Designing a minibinder for a Streptomyces YCII-related protein

How can a binder grip a surface that offers so few large side chains to surround? The site on this YCII-related domain-containing protein from Streptomyces is a mostly helical patch rich in alanine and proline, with charged residues around it. A partner must cover shallow nonpolar surface while accommodating charges and exposed backbone.

Target sequence: MYQPIQTWSQRDRTVPRMLILELAFTADATPERLAARPAHRQRLTRLHAEGRLVAAGPFADDSGAVLIFDVDRPGLEEIMAADPYYGTPGVRVHGVREWTPLVGPARGA

Starting minibinder, 80 residues: QKSEEEIFREMFEAFMEIFEALLKSGIISPEQFEDLQEMAEYFADAAKYGGPNYLANAFSAEDFREVLEAFLRRLRRRQQ

Predicted structure:
């Protein structure tokens, strides 16, 4: 099943516009980040169920995380503003990059 | 019976008593005490993270242990 809403128009500025958010963490996890992490993970689970988050997880060495969103930049700003995790000590936004998946994001119709 | 929220609140209060004793004995500095107090206040303000029942419903014993271990690491580094 494809998206039922056509307000974004296929030919306008609607390119596949997944956003990759990369976070960097300080070497030792701060108590503030860890205290905010359960609520953050619940928000991520909800966003995934809604189709706005494709995938998210930390690097294996816990030096940071990658989050892949199927939203536009104002949507990502709204998501980040709603979650205090991104403002905890020891969390830095390394970057936000636009990405066009050529092969299989986790969501297919 | 006590709710999980009441149990966690009582644990926070007990830790604040310990932090105050550490300050009075000179084991931690006023700056270290202020950091611990701010964390406890942030923790107690569950609305920041997930609403009024956050500690009781979303916060596992393992989550709590990880936070405490991170606190202890921070405290140790500031005493060097």
């Amino acid at each position: 099943m494809y998206q039922p809403i056509q307000t974004w128009s296929q030919r306008d500025r609607t390119v596949p516009r997944m956003l990759i958010l990369e976070l960097a963490f300080t070497a030792d996890a701060t108590p503030e980040r860890l205290a905010a992490r359960p609520a953050h993970r619940q928000r991520l689970t909800r966003l995934h169920a809604e189709g706005r988050l494709v995938a998210a997880g930390p690097f294996a060495d816990d030096s940071g995380a990658v989050l892949i969103f199927d939203v536009d930049r104002p949507g990502l700003e709204e998501i980040m503003a709603a979650d205090p995790y991104y403002g905890t000590p020891g969390v830095r936004v390394h970057g936000v990059r636009e990405w066009t998946p050529l092969v299989g994001p986790a969501r297919g119709a | 019976q006590k709710s999980e929220e009441e149990i966690f609140r009582e644990m926070f209060e007990a830790f604040m008593e310990i932090f105050e004793a550490l300050l009075k004995s000179g084991i931690i500095s006023p700056e270290q005490f202020e950091d611990l107090q701010e964390m406890a206040e942030y923790f107690a303000d569950a609305a920041k993270y997930g609403g009024p029942n956050y500690l009781a419903n979303a916060f596992s014993a393992e989550d709590f242990r990880e936070v405490l271990e991170a606190f202890l690491r921070r405290l140790r580094r500031r005493q060097q």

All structures and binding effects here are computed estimates, and only experiments could confirm them. Mutations are always in the binder, and each mutant is compared with the parent sequence, the best design so far.

Problem. What does Y49→A/Y54→I/R74→Q do to the starting design?

Solution. It is predicted to be deleterious. In the parent, binder Y49 on helix 2 covers target A35 and A36. Y54 on helix 3 lies against target P38 and A39 and hydrogen-bonds to the backbone of A35 and A39. R74 on helix 4 rests on target P31 and forms a salt bridge with E32. The mutant has no reliable placement, so we cannot tell which change matters.

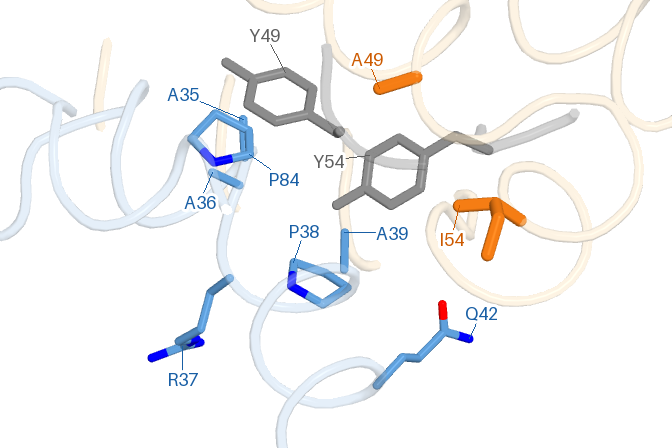
Y54→I and Y49→A near target A35, A36, P38 and A39, overlaid on the parent's pose, with old side chains gray, new ones orange and target residues blue. Dashes in these pictures mark polar contacts in a single prediction; the description keeps to bonds found in a majority of the models.

Problem. How does Y54→L/V67→L fare?

Solution. The pair is predicted to be deleterious, and its binding geometry is uncertain. Leucine cannot supply tyrosine's hydrogen bonds, and it may crowd the spot where binder V67, on helix 4, meets target L34 and A35.

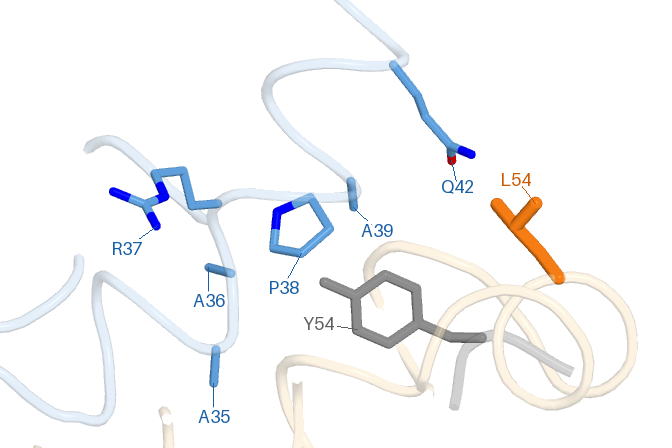
Y54→L overlaid on the parent's pose, near target A35, P38 and A39.

Problem. What follows from Y54→F/A58→L/R74→K?

Solution. The prediction is strongly deleterious. Binder position 54 loses its hydroxyl, 74 keeps its charge, and A58 on helix 3, which only grazes target P38 and Q42, grows. Without a dependable model of the complex, these effects cannot be separated.

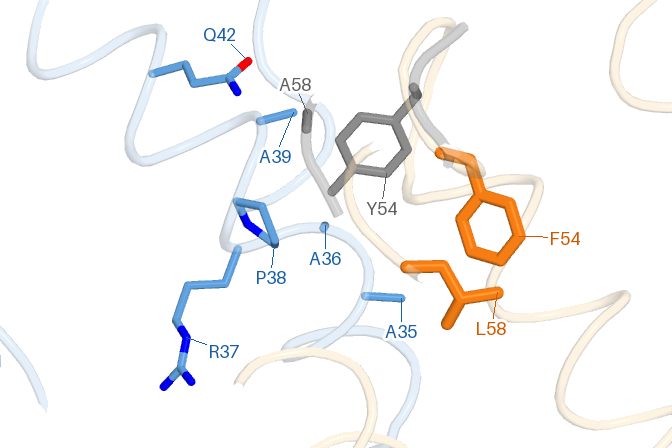
Y54→F and A58→L beside target A35, P38, A39 and Q42.

Problem. Consider A40→L/Y42→G/Y49→A. What happens?

Solution. This set is predicted to be deleterious, with no settled placement. Binder A40 and Y42 have no lasting target contacts in the parent, but glycine could loosen their helix, helix 2. Alanine at 49 also removes the ring covering target A35 and A36.

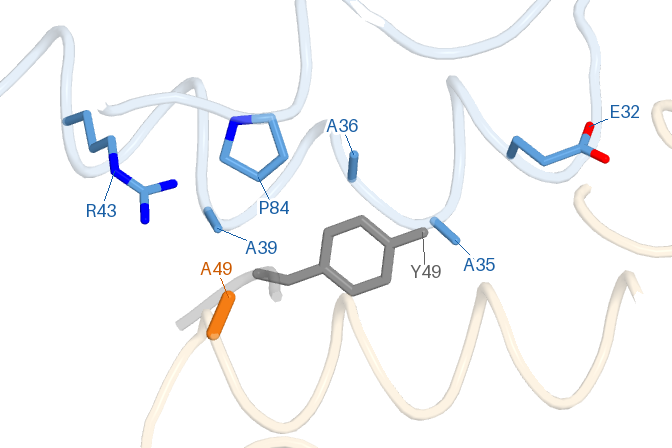
Y49→A overlaid on the parent's pose, near target A35, A36 and R43.

Problem. What is the effect of Y49→F/E66→W/R77→N?

Solution. A strongly deleterious effect is predicted. On binder helix 4, E66 pairs with target R37 and R77 with target D28. The new geometry is unresolved, but neither replacement can form a salt bridge, which may matter more than the hydroxyl removed at 49.

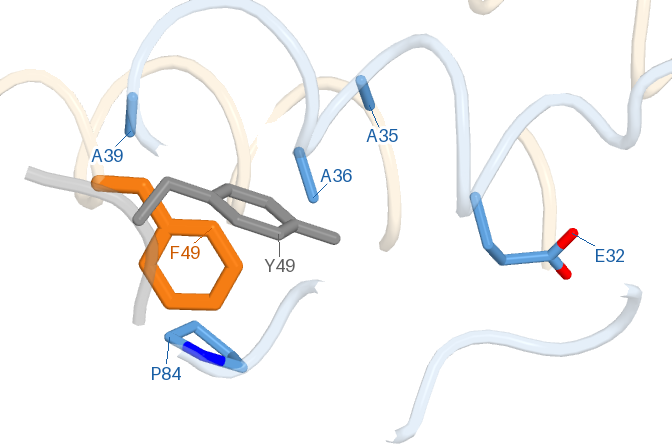
Y49→F overlaid on the parent's pose, near target E32, A35 and A36.

Problem. Where does A70→V/R77→D lead?

Solution. It is predicted to be deleterious and yields no trustworthy complex. Binder A70, on helix 4, sits against target P31, where valine may be too bulky. Aspartate at 77 could repel target D28, which arginine attracted.

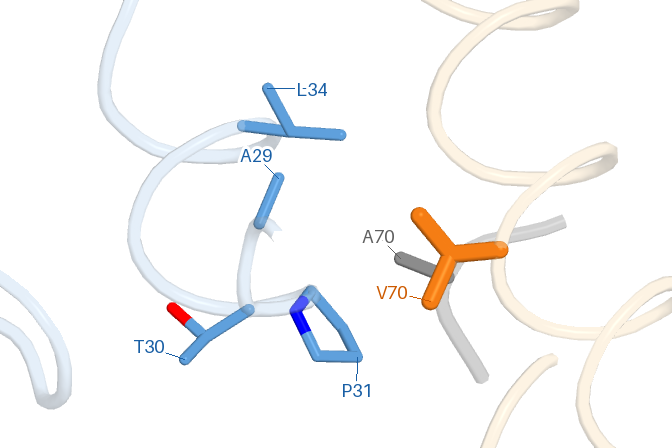
A70→V beside target A29, T30, P31 and L34.

Problem. How does Y54→F/R74→K compare with the parent?

Solution. It is predicted to be strongly deleterious, so A58→L is not needed for such a drop. Phenylalanine cannot hydrogen-bond to the target backbone, and lysine has less reach than arginine toward target E32. With the placement in doubt, neither is an established cause.

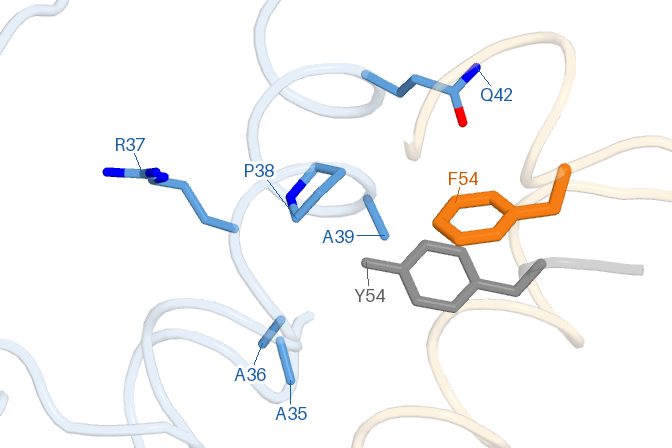
Y54→F beside target A35, P38 and A39.

Problem. And Y54→F/A70→I?

Solution. Here too the prediction is strongly deleterious, with no credible arrangement. Isoleucine may crowd target P31. Y54→F has now accompanied a large decline with different partners, which casts suspicion on it without isolating it.

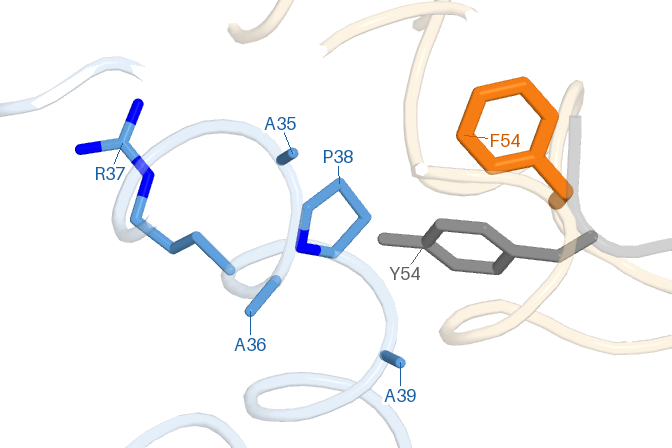
Y54→F near target A35, R37, P38 and A39.

Problem. What should we expect of D63→V/V67→T?

Solution. The pair is predicted to be strongly deleterious. Binder D63, on helix 4, lies against target P38, and V67 against target L34 and A35. Threonine resembles valine in shape but may bring a hydroxyl into nonpolar surroundings, although the model is too uncertain to show this.

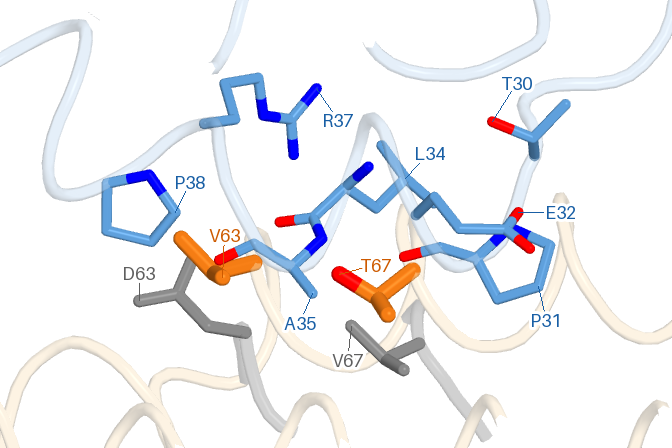
V67→T and D63→V overlaid on the parent's pose, near target L34, A35 and P38.

Problem. What comes of Y49→V/R74→V?

Solution. The predicted result is strongly deleterious, and the binder finds no clear position. Valine probably cannot span target A35 and A36 as the ring does, and at 74 it has no charge to offer target E32.

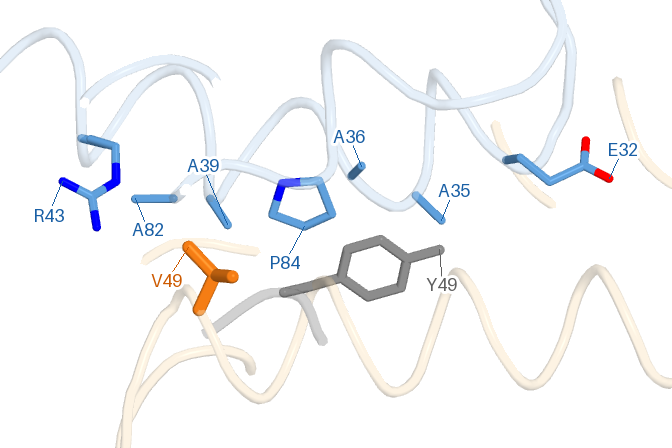
Y49→V beside target E32, A35, A36 and R43.

Problem. How is binding affected by F59→L/R77→M?

Solution. These mutations are predicted to be strongly deleterious. Binder F59 reaches from a loop onto target A35 and P38, and leucine offers less flat surface. Methionine cannot pair with target D28. Both explanations are tentative, since the mutant's contacts are unknown.

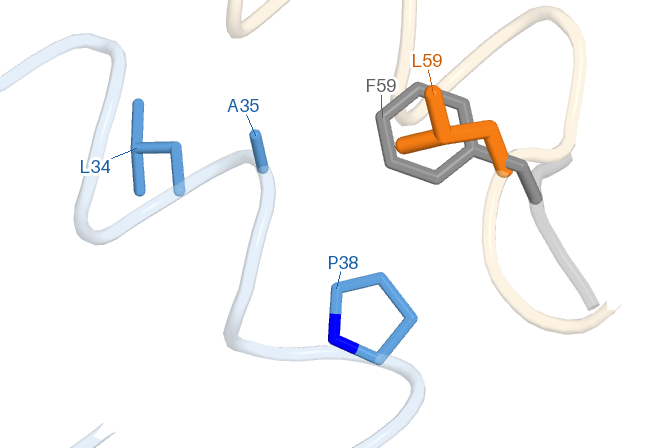
F59→L beside target L34, A35 and P38.

Problem. What about P52→A/R74→Q?

Solution. Its predicted effect is strongly deleterious, with no reliable docking. Binder P52 makes no steady contact with the target, but its rigidity may shape the loop before Y54. Glutamine gives up the charge facing target E32.

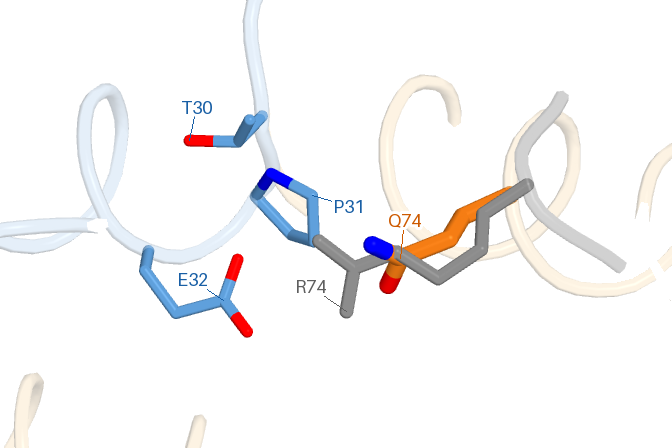
R74→Q beside target T30, P31 and E32.

Problem. What does K48→R/F71→Y/R77→E bring?

Solution. The combination is predicted to be strongly deleterious, and its placement is unclear. Binder K48, on helix 2, only brushes target R43 and P84. F71, on helix 4, touches target P31, where an added hydroxyl may fit poorly, while glutamate at 77 could repel target D28.

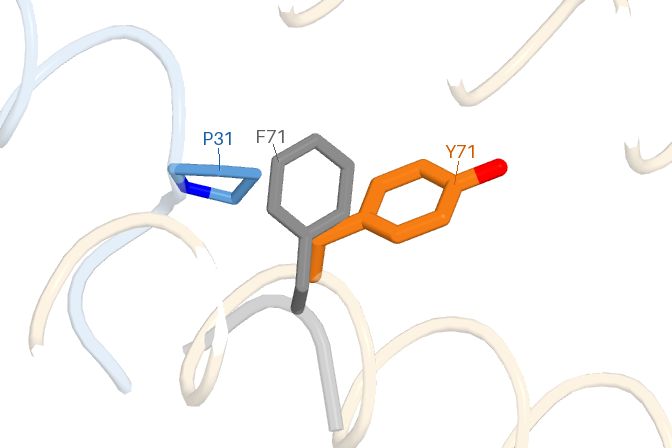
F71→Y beside target P31.

Problem. How does F59→L/E66→D/A70→L turn out?

Solution. Strongly deleterious is the prediction. Aspartate keeps the charge but may fall short of target R37. Leucine shrinks the cover on target A35 and P38 at binder position 59 and adds bulk by target P31 at 70. No dependable structure distinguishes these possibilities.

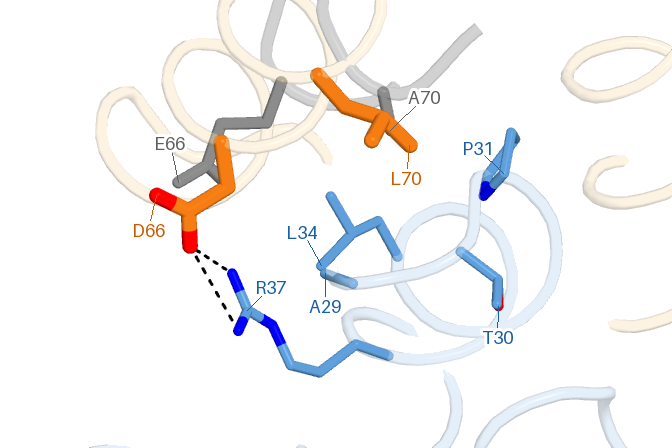
A70→L and E66→D beside target P31, L34 and R37.

Problem. What happens with R74→F/R77→Y?

Solution. This pair is predicted to be strongly deleterious and leaves the complex undefined. Rings can stack on a proline such as target P31, but they cannot replace the arginines' salt bridges to target E32 and D28.

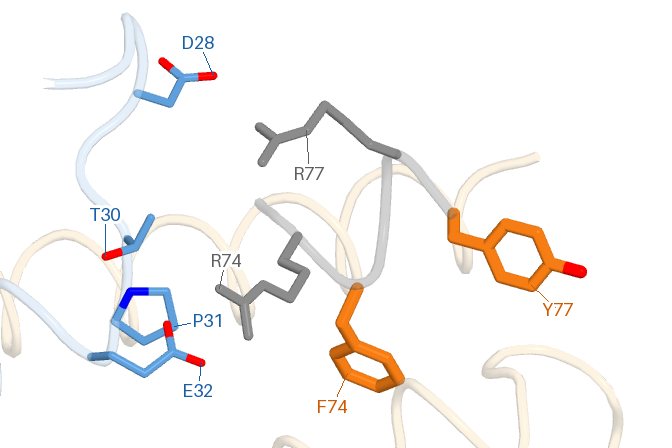
R74→F and R77→Y overlaid on the parent's pose, near target D28, P31 and E32.

Problem. How should we judge Y49→F/E66→K/A70→V?

Solution. It is predicted to be strongly deleterious, again without a convincing placement. Binder position 49 stays aromatic, but lysine at 66 could repel target R37, and valine at 70 may press on target P31.

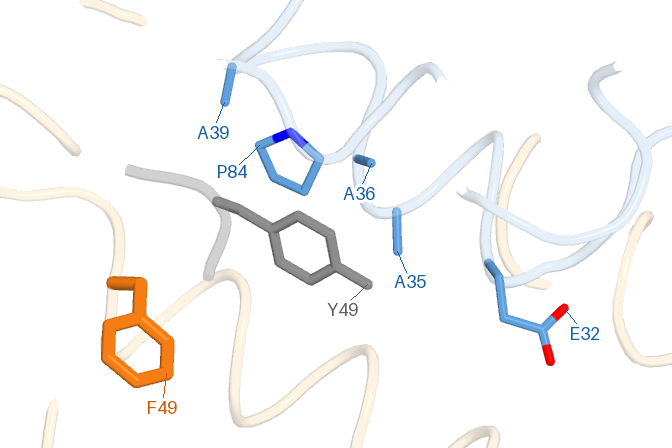
Y49→F overlaid on the parent's pose, near target A35, A36 and P84.

Problem. What is the outcome of F43→M/Y54→K/R74→K?

Solution. The set is predicted to be neutral, so the parent stays. Binder M43, on helix 2, covers target A35 as phenylalanine did, and K74 retains its contact with target P31 and its salt bridge to E32. Binder K54 has no persistent contact, and Y49 leaves target A36. However, binder M39 and Y42 now reach target A35, and Y42 also reaches A36, which may compensate. Y54 is thus dispensable in this setting, and lost hydrogen bonds alone do not explain the earlier declines.

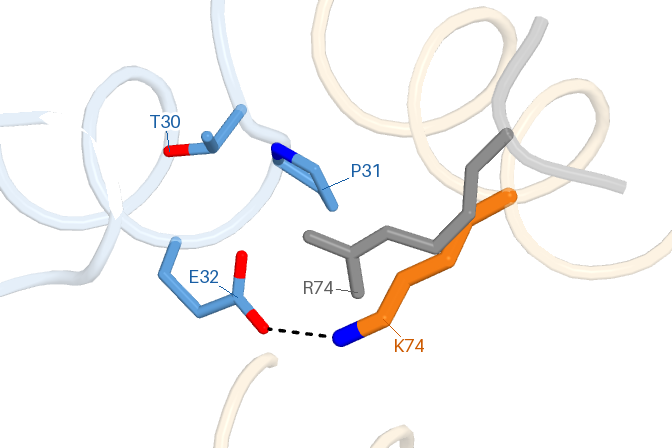
R74→K beside target T30, P31 and E32.

Problem. What results from S3→T/A46→L/A58→I?

Solution. The set is predicted to be beneficial and becomes the parent sequence. Binder I58 now packs against target P38 and Q42, which alanine only grazed. Binder L46, on helix 2, lightly touches target A35, while T3 still makes no steady contact. The binder's Y42 also gains contact with target A35 and a hydrogen bond to the backbone of E32. Fuller coverage plausibly helps, though no single mutation can be credited.

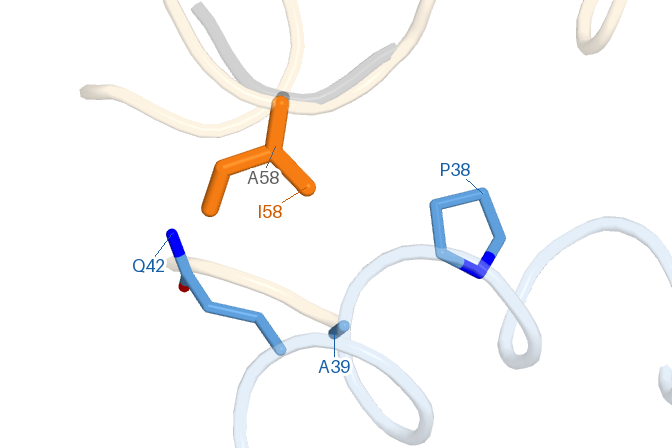
A58→I beside target P38, A39 and Q42.

Problem. On this new parent, what does Y42→F/Y49→F do?

Solution. It is predicted to be strongly beneficial and is carried forward. Binder F42 gives up tyrosine's hydrogen bonds to the backbone of target P31 and E32 but still covers P31, E32 and A35. Binder F49 stays on target A35 and A36 and trades P84 for E32. Binder Y54 regains a hydrogen bond to the backbone of target A39. Perhaps the rings settle better without hydroxyls that cost energy to take out of water. Y49→F also appeared in deleterious mutants, so its companions and background seem to matter.

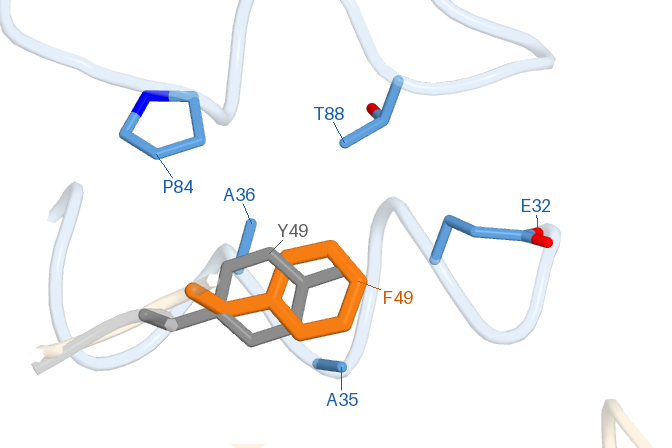
Y49→F beside target E32, A35, A36 and P84.

The best design overall carries S3→T/Y42→F/A46→L/Y49→F/A58→I. It is predicted to be a large improvement on the start, with a confidently modelled interface.

Its sequence: QKTEEEIFREMFEAFMEIFEALLKSGIISPEQFEDLQEMAEFFADLAKFGGPNYLANIFSAEDFREVLEAFLRRLRRRQQ

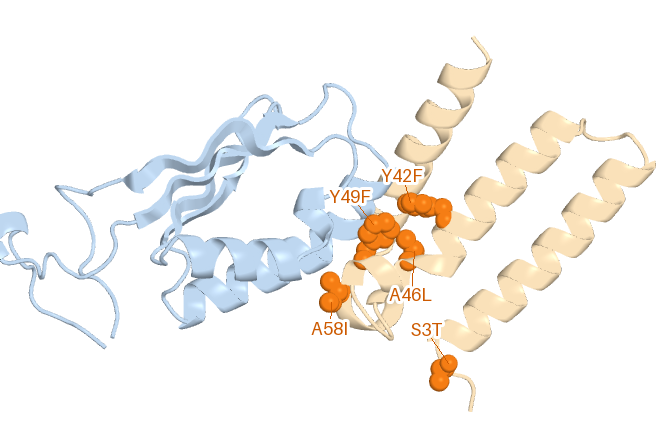
The final complex, with the target pale blue, the binder pale orange and side chains that differ from the start as orange spheres.

What does this target want? The predictions favor broad nonpolar cover over target P31, A35, A36 and P38, supplied by phenylalanines at binder positions 42, 49 and 59 and isoleucine at 58. Binder Y54 adds packing and hydrogen bonds to the target backbone, though one mutant manages without it. On helix 4, they favor keeping compact V67 and A70 with F71 around target P31, D63 against target P38, and R73 bonded to the backbone of target A29.

Around this patch, the predictions favor complementary charges: binder E66 for target R37, arginine or possibly lysine at 74 for target E32, and R77 for target D28. They argue against removing or reversing those charges, enlarging binder position 70, or replacing the rings at 49 and 59 with smaller side chains. Since every mutant combines several mutations, these preferences remain inferences.